Student: The target is an acylphosphatase from Eubacteriales: MSAVRRRWRFEGRVQGVGFRYFATCAAQKLGLTGWVANNWDGSVTLEAQGEPAQLEKLVPIIERTCRWGRIEGMTVKNLPLEEHEYGFEERSGD

The starting antibody Fv is: VH: QVQLVQSGAEVKKPGASVKVSCKAFGYVRRIDYYHWVRQAPGQGLEWVGWIRRFDGKTNYAQKFQGRVTMTRDTSISTAYMELSRLRSDDTAVYYCARLYRAGLPEDIWGQGTMVTVSS VL: DIQMTQSPSSVSASVGDRVTIACRASESTSDFLNWYQQRPGKAPQLLIYAARLLESGVPSRFSGSGSGTDFTLTINSLQPEDFATYYCQQAGDDTWTFGGGTKLEIK

Tutor: Every structure and binding outcome here comes from computation rather than experiment.

Student: Numbering each chain sequentially, what does VH Arg29→Phe do to the interaction?

Tutor: Nothing notable; the predicted interaction holds. Arg29, in CDR-H1, rests against target Arg70 despite their like charges, while Phe finds no lasting partner. VH Tyr100 gains packing on target Glu56, but VH Tyr33 and Leu104 lose theirs on target Gly73 and Val59. Relieved repulsion may offset lost contact. The starting design remains the parent, the best so far.

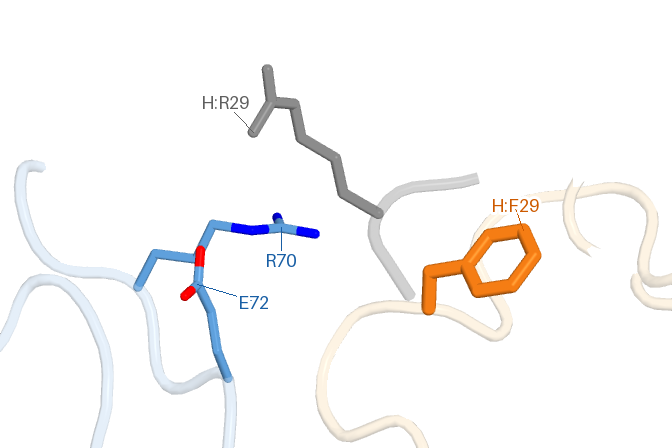
VH Arg29→Phe near target Arg70 and Glu72, with the old side chain gray, the new one orange and target residues blue. Here and below, any dashes link polar atoms that lie close in one sampled model; the discussion ignores those that don't recur across predictions.

Student: Does VH Tyr100→Leu improve affinity?

Tutor: No, predicted affinity drops sharply. Tyr100, in CDR-H3, hydrogen-bonds to target Glu56, which a leucine side chain cannot do. That loss is a plausible cause, though this design has no reliable pose to inspect.

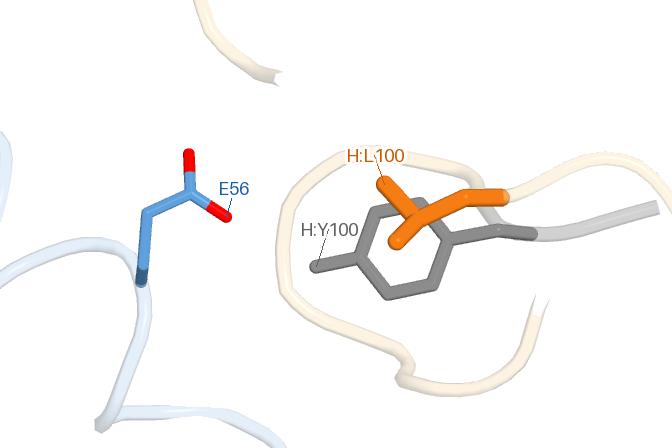
VH Tyr100→Leu beside target Glu56.

Student: Does VH Arg52→Ala hurt or help binding?

Tutor: Neither, in the prediction. Arg52, in CDR-H2, forms a salt bridge with target Glu11, whereas Ala makes no persistent contact. VH Asp55 now lies near the like-charged Glu11, and VH Tyr33 leaves target Gly73. The contacts don't explain why this costs so little. The parent stays.

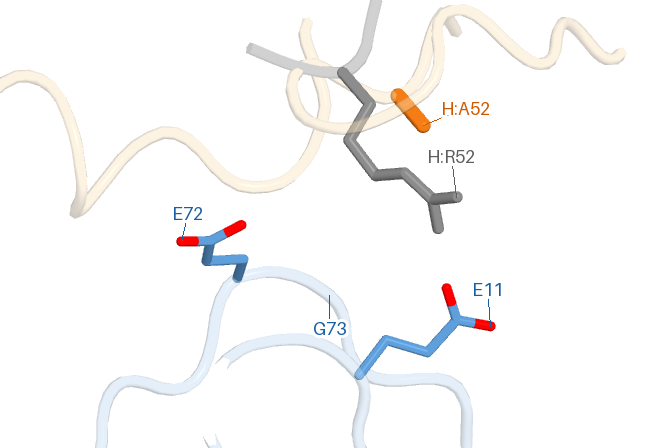
VH Arg52→Ala with target Glu11, Glu72 and Gly73.

Student: Should VH Arg101→Ile bind worse than the parent?

Tutor: Yes, it is expected to bind worse. Arg101, in CDR-H3, lies against target Met74. A shorter, branched isoleucine may fit there less well than a long, flexible chain, but its placement is uncertain.

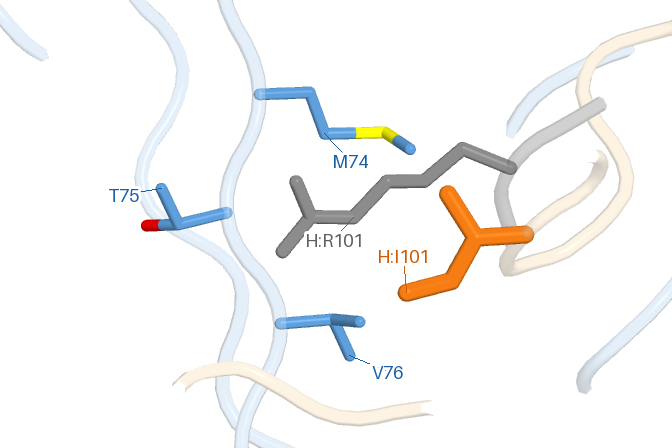
VH Arg101→Ile with target Met74, Thr75 and Val76.

Student: Imagine the parent with only VL Leu53→Arg. How does its affinity compare?

Tutor: Predicted affinity is far lower. Leu53, in CDR-L2, packs against target Glu56. Arginine looks like a natural partner for that acid, yet no dependable pose emerges. Perhaps the site lacks room for a longer, charged side chain.

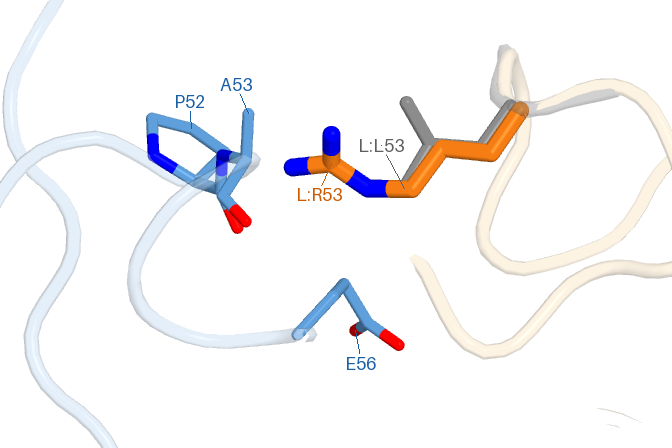
VL Leu53→Arg laid onto the parent's pose, near target Pro52, Ala53 and Glu56.

Student: What do VL Phe32→Arg, Tyr49→Trp and Asp94→Gly together do to the interaction?

Tutor: They greatly loosen the modelled interaction. Phe32, in CDR-L1, nestles against target Arg6, Val76, Lys77 and Asn78, while framework Tyr49 and CDR-L3 Asp94 only graze target Glu56 and Thr75. The new contacts are unresolved. Trading a ring for a positive charge beside Arg6 and Lys77 looks unfavorable, but no mutation can be blamed alone.

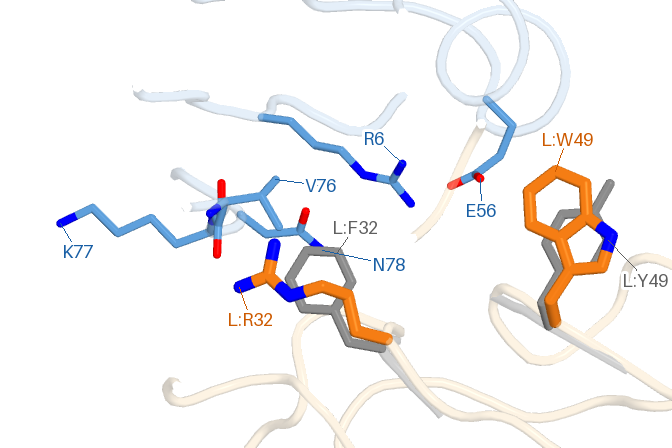
VL Phe32→Arg and Tyr49→Trp laid onto the parent's pose, with target Arg6, Glu56, Val76, Lys77 and Asn78.

Student: Do VH Arg30→Lys, VH Ala102→Arg and VL Asp94→Asn improve affinity?

Tutor: No, computed affinity falls steeply. In the parent, Arg30 makes a salt bridge with target Glu63, Ala102 sits against target Val76, and Asp94 brushes target Thr75. This design cannot be placed with confidence. Arginine may overfill alanine's space, though the other mutations could contribute.

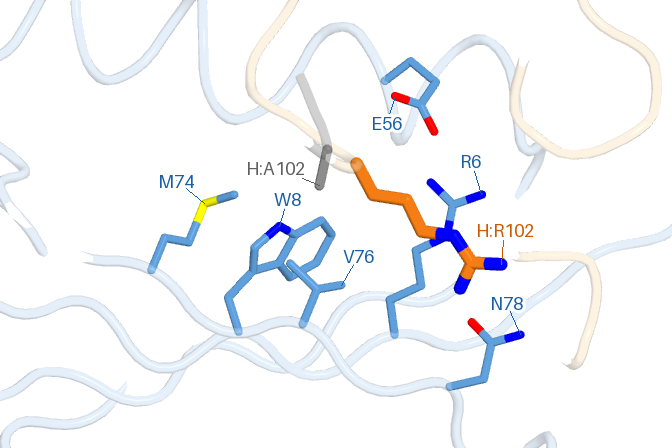
VH Ala102→Arg among target Arg6, Trp8, Glu56, Met74, Val76 and Asn78.

Student: Does VH Asp32→Leu hurt or help?

Tutor: It helps predicted binding. Asp32, in CDR-H1, scarcely reaches target Glu72, whereas Leu packs against both Ile71 and Glu72. Replacing an acid near another acid with a nonpolar surface probably suits this spot, even though VH Tyr33 and Leu104 lose their packing on target Gly73 and Val59. This design becomes the parent.

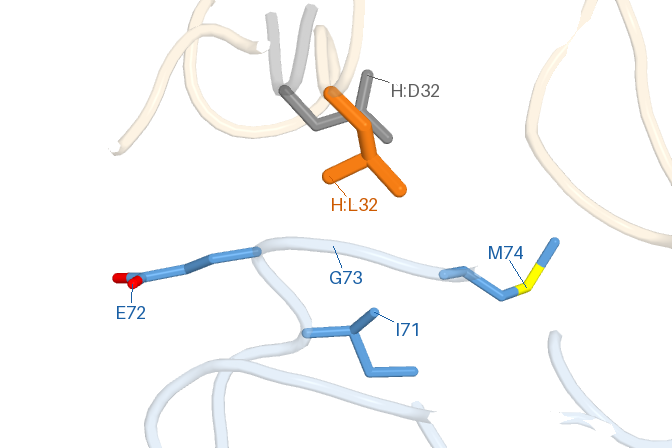
VH Asp32→Leu with target Ile71, Glu72, Gly73 and Met74.

Student: Should VH Tyr100→Val bind worse than this new parent?

Tutor: Yes, far worse by prediction. Tyr100 both hydrogen-bonds to target Glu56 and leans on it; with valine, no pose is convincing. Like leucine, valine lacks the ring and hydroxyl, suggesting that hydrophobicity alone is insufficient here.

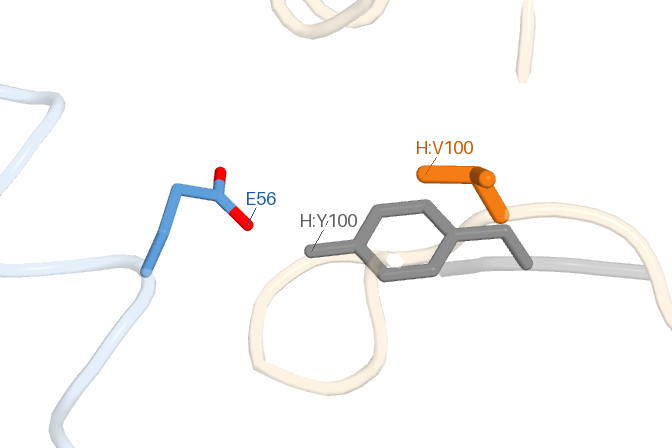
VH Tyr100→Val beside target Glu56.

Student: Suppose the only difference is VH Gly103→Asn. How does affinity compare?

Tutor: It is predicted to be much lower. The backbone of Gly103, in CDR-H3, hydrogen-bonds to target Glu56. The new arrangement is uncertain, but such a close approach may leave no room for a side chain, or may need glycine's flexibility.

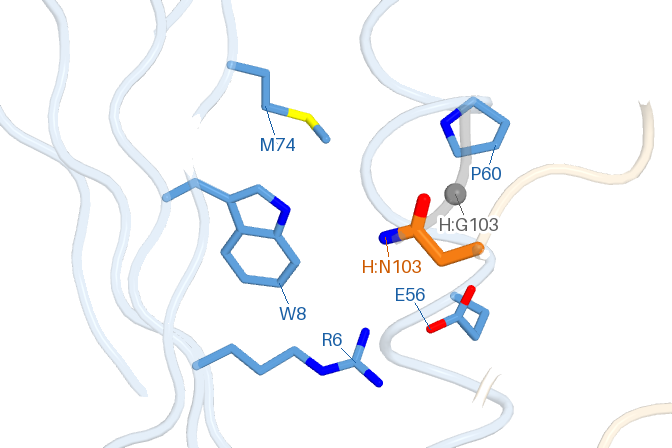
VH Gly103→Asn laid onto the parent's pose, with target Arg6, Trp8, Glu56, Pro60 and Met74.

Student: What does VH Tyr27→Arg do to the interaction?

Tutor: Little; the computed interaction holds. Neither residue at this CDR-H1 position keeps contact with the target, which probably explains the tolerance. The mutation is not carried forward.

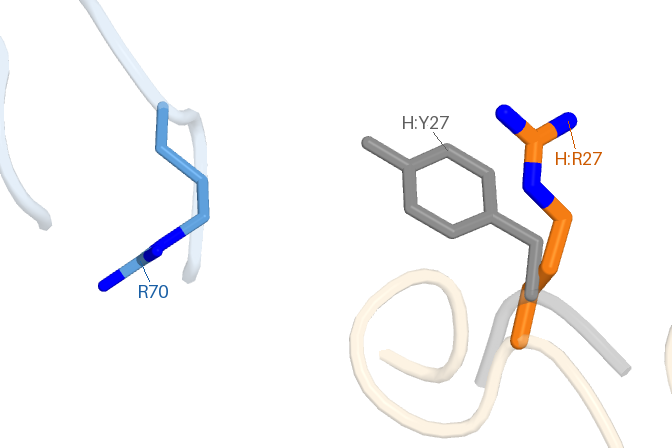
VH Tyr27→Arg with target Arg70.

Student: Do VH Phe54→Tyr, VL Ser30→Gly and VL Ala91→Tyr improve affinity?

Tutor: Yes, predicted affinity improves greatly. Phe54, in CDR-H2, covers target Glu11, Glu72 and Gly73, while Tyr keeps only Glu72. Ser30, in CDR-L1, packs against and hydrogen-bonds to target Asn78, which Gly merely skims. Ala91, in CDR-L3, has no stable contact, and Tyr just reaches target Val76.

Those contacts hardly explain the gain, but their neighbors shift. VH Arg101 moves its packing and hydrogen bond from target Val76 to Met74, bonding to the backbone in both cases. VH Ala102 gains packing on target Arg6, and VL Asp31 is no longer near the like-charged target Glu56. The interface may settle into a better fit, though no single mutation can take the credit. All three enter the new parent.

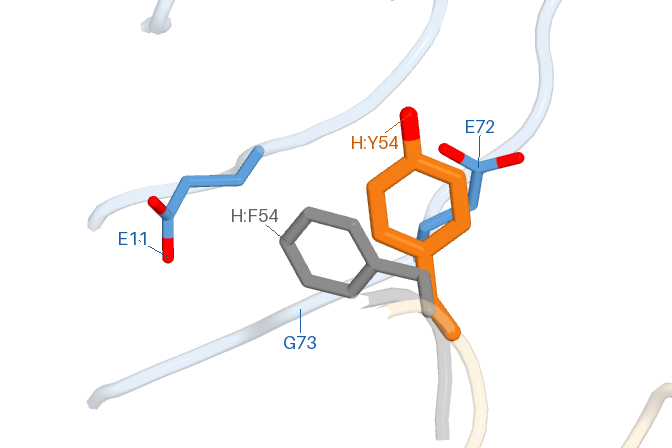
VH Phe54→Tyr with target Glu11, Glu72 and Gly73.

Student: Does VL Phe32→Tyr hurt or help?

Tutor: It hurts modelled binding badly. Phe32 fits against target Arg6, Val76, Lys77 and Asn78, and adding just a hydroxyl leaves no trustworthy pose. The site may be too snug for it, or may bury it without a partner.

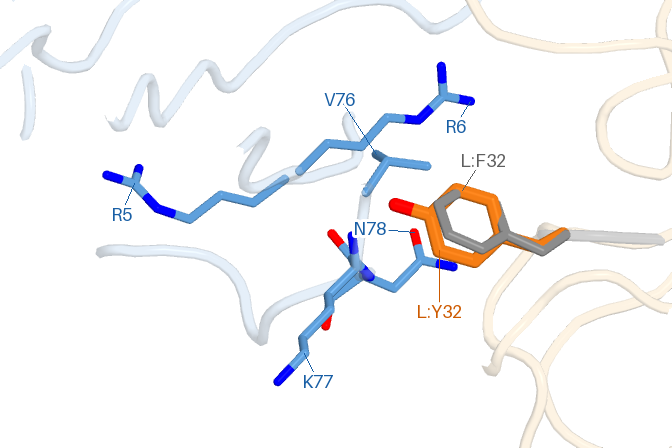
VL Phe32→Tyr laid onto the parent's pose, with target Arg5, Arg6, Val76, Lys77 and Asn78.

Student: Should a design with VH Gly103→Ser, VH Pro105→Arg and VL Asp31→Ile bind worse than the parent?

Tutor: Yes, it is expected to bind far worse. In this parent, Gly103 lightly touches target Trp8, Glu56, Val59, Pro60 and Met74, and Pro105 rests on target Pro60. Asp31 forms a salt bridge with target Arg6 and a hydrogen bond with Asn78, neither possible for an isoleucine side chain. With no clear new pose, crowding, altered loop shape and lost polar contacts all remain candidates.

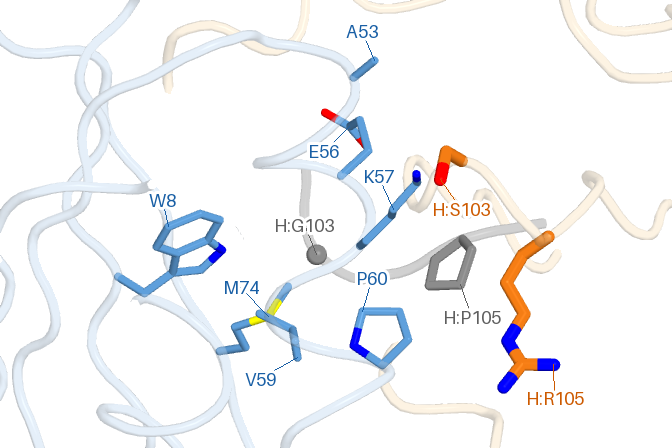
VH Gly103→Ser and Pro105→Arg laid onto the parent's pose, with target residues including Trp8, Glu56, Val59, Pro60 and Met74.

Student: Picture the parent with VH Arg101→Ala, VH Gly103→Phe and VL Phe32→Tyr. How does affinity compare?

Tutor: Computed affinity is far lower. Alanine lacks Arg101's reach toward target Met74, phenylalanine brings bulk to Gly103's close quarters, and tyrosine alters the ring beside target Arg6 and Val76. The resulting contacts are unknown. VL Phe32→Tyr is already very costly alone, so this says little about the other two.

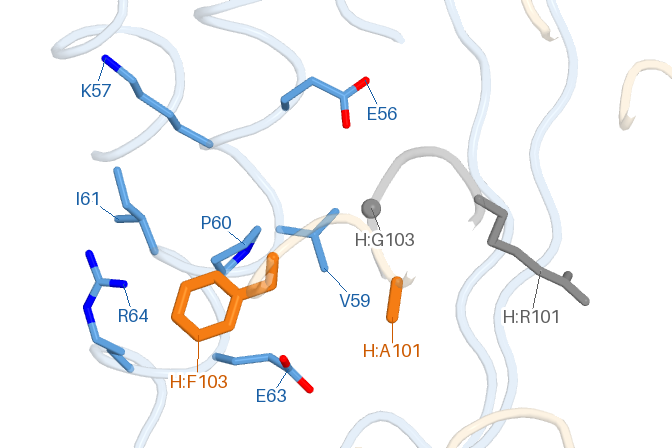
VH Gly103→Phe and Arg101→Ala laid onto the parent's pose, with target residues including Glu56, Val59, Pro60 and Glu63.

Student: What does VH Arg101→Gly do to the interaction?

Tutor: It loosens the predicted interaction severely. Arg101 packs against target Met74 and hydrogen-bonds to its backbone, while Gly holds no contact. Next door, VH Ala102 loses its packing on target Arg6 and its backbone hydrogen bond to Trp8. VL Leu53 gains contact with target Glu56, without making up the loss. Together with the isoleucine result, this suggests that arginine's reach helps anchor the loop.

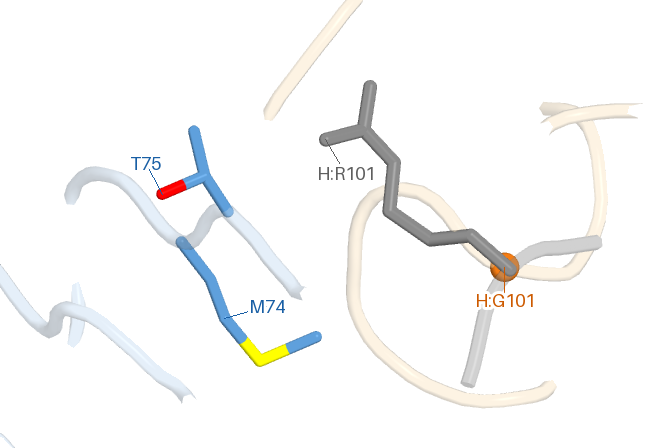
VH Arg101→Gly with target Met74 and Thr75.

Student: Do VL Tyr49→Asn, Arg52→Gly and Leu53→Phe improve affinity?

Tutor: No, predicted affinity drops a long way. The parent's residues lie against target Glu56, Met1 and Pro52, respectively, and their replacements cannot be located reliably. Shrinking two side chains and enlarging the third may spoil the fit around CDR-L2, but their effects cannot be separated.

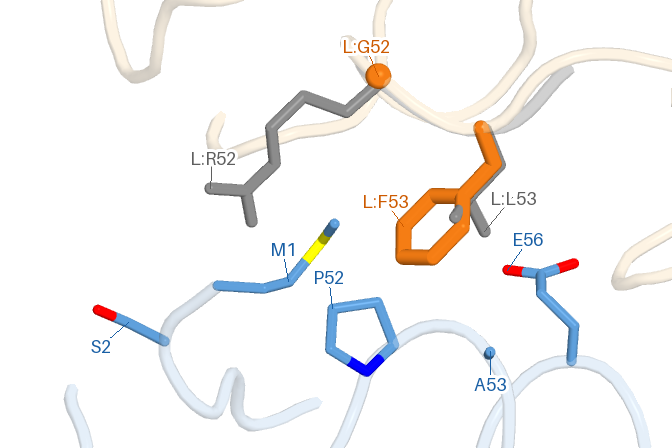
VL Leu53→Phe and Arg52→Gly laid onto the parent's pose, with target Met1, Ser2, Pro52, Ala53 and Glu56.

Student: Does VL Arg52→Ile hurt or help?

Tutor: Neither; modelled binding is about the same. Both residues pack against target Met1, so that contact seems not to need a charge. The parent stays.

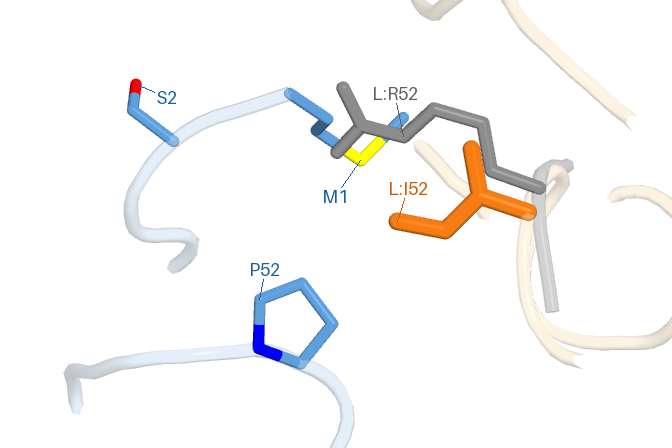
VL Arg52→Ile with target Met1, Ser2 and Pro52.

Student: Which design is best overall?

Tutor: The one carrying VH Asp32→Leu and Phe54→Tyr with VL Ser30→Gly and Ala91→Tyr. It has a confidently modelled interface and is predicted to bind far better than the start. Its sequence is: VH: QVQLVQSGAEVKKPGASVKVSCKAFGYVRRILYYHWVRQAPGQGLEWVGWIRRYDGKTNYAQKFQGRVTMTRDTSISTAYMELSRLRSDDTAVYYCARLYRAGLPEDIWGQGTMVTVSS VL: DIQMTQSPSSVSASVGDRVTIACRASESTGDFLNWYQQRPGKAPQLLIYAARLLESGVPSRFSGSGSGTDFTLTINSLQPEDFATYYCQQYGDDTWTFGGGTKLEIK

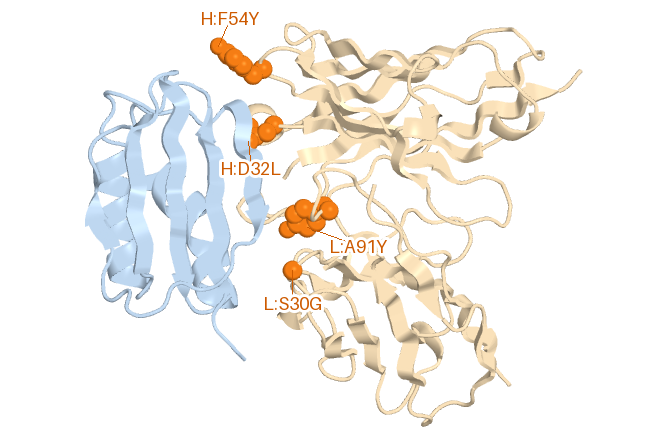
The whole final complex, with the target pale blue, the binder pale orange and side chains that differ from the start as orange spheres.

Student: What does this target want from a binder?

Tutor: The predictions favor a CDR-H3 fitted closely against the target's Glu56 helix and Met74 strand. That means VH Tyr100 for its ring and hydrogen bond to Glu56, a long VH Arg101 reaching Met74, and glycine at VH 103. They also favor an unsubstituted phenyl ring at VL 32 against target Arg6, Val76, Lys77 and Asn78, leucine over arginine at VL 53, and leucine over aspartate at VH 32 beside target Ile71 and Glu72.

VH Tyr54, VL Gly30 and VL Tyr91 are favored as a set. A small VH Ala102 and an acidic VL Asp31 beside target Arg6 look useful too, though neither is tested alone. VH 27, 29 and 52 and VL 52 tolerate the single mutations tried.

The predictions argue against aliphatic replacements at VH 100, shortening VH 101, adding a side chain at VH 103, or adding even a hydroxyl at VL 32. Charge pairing alone is a poor guide here, and close fit appears to matter more.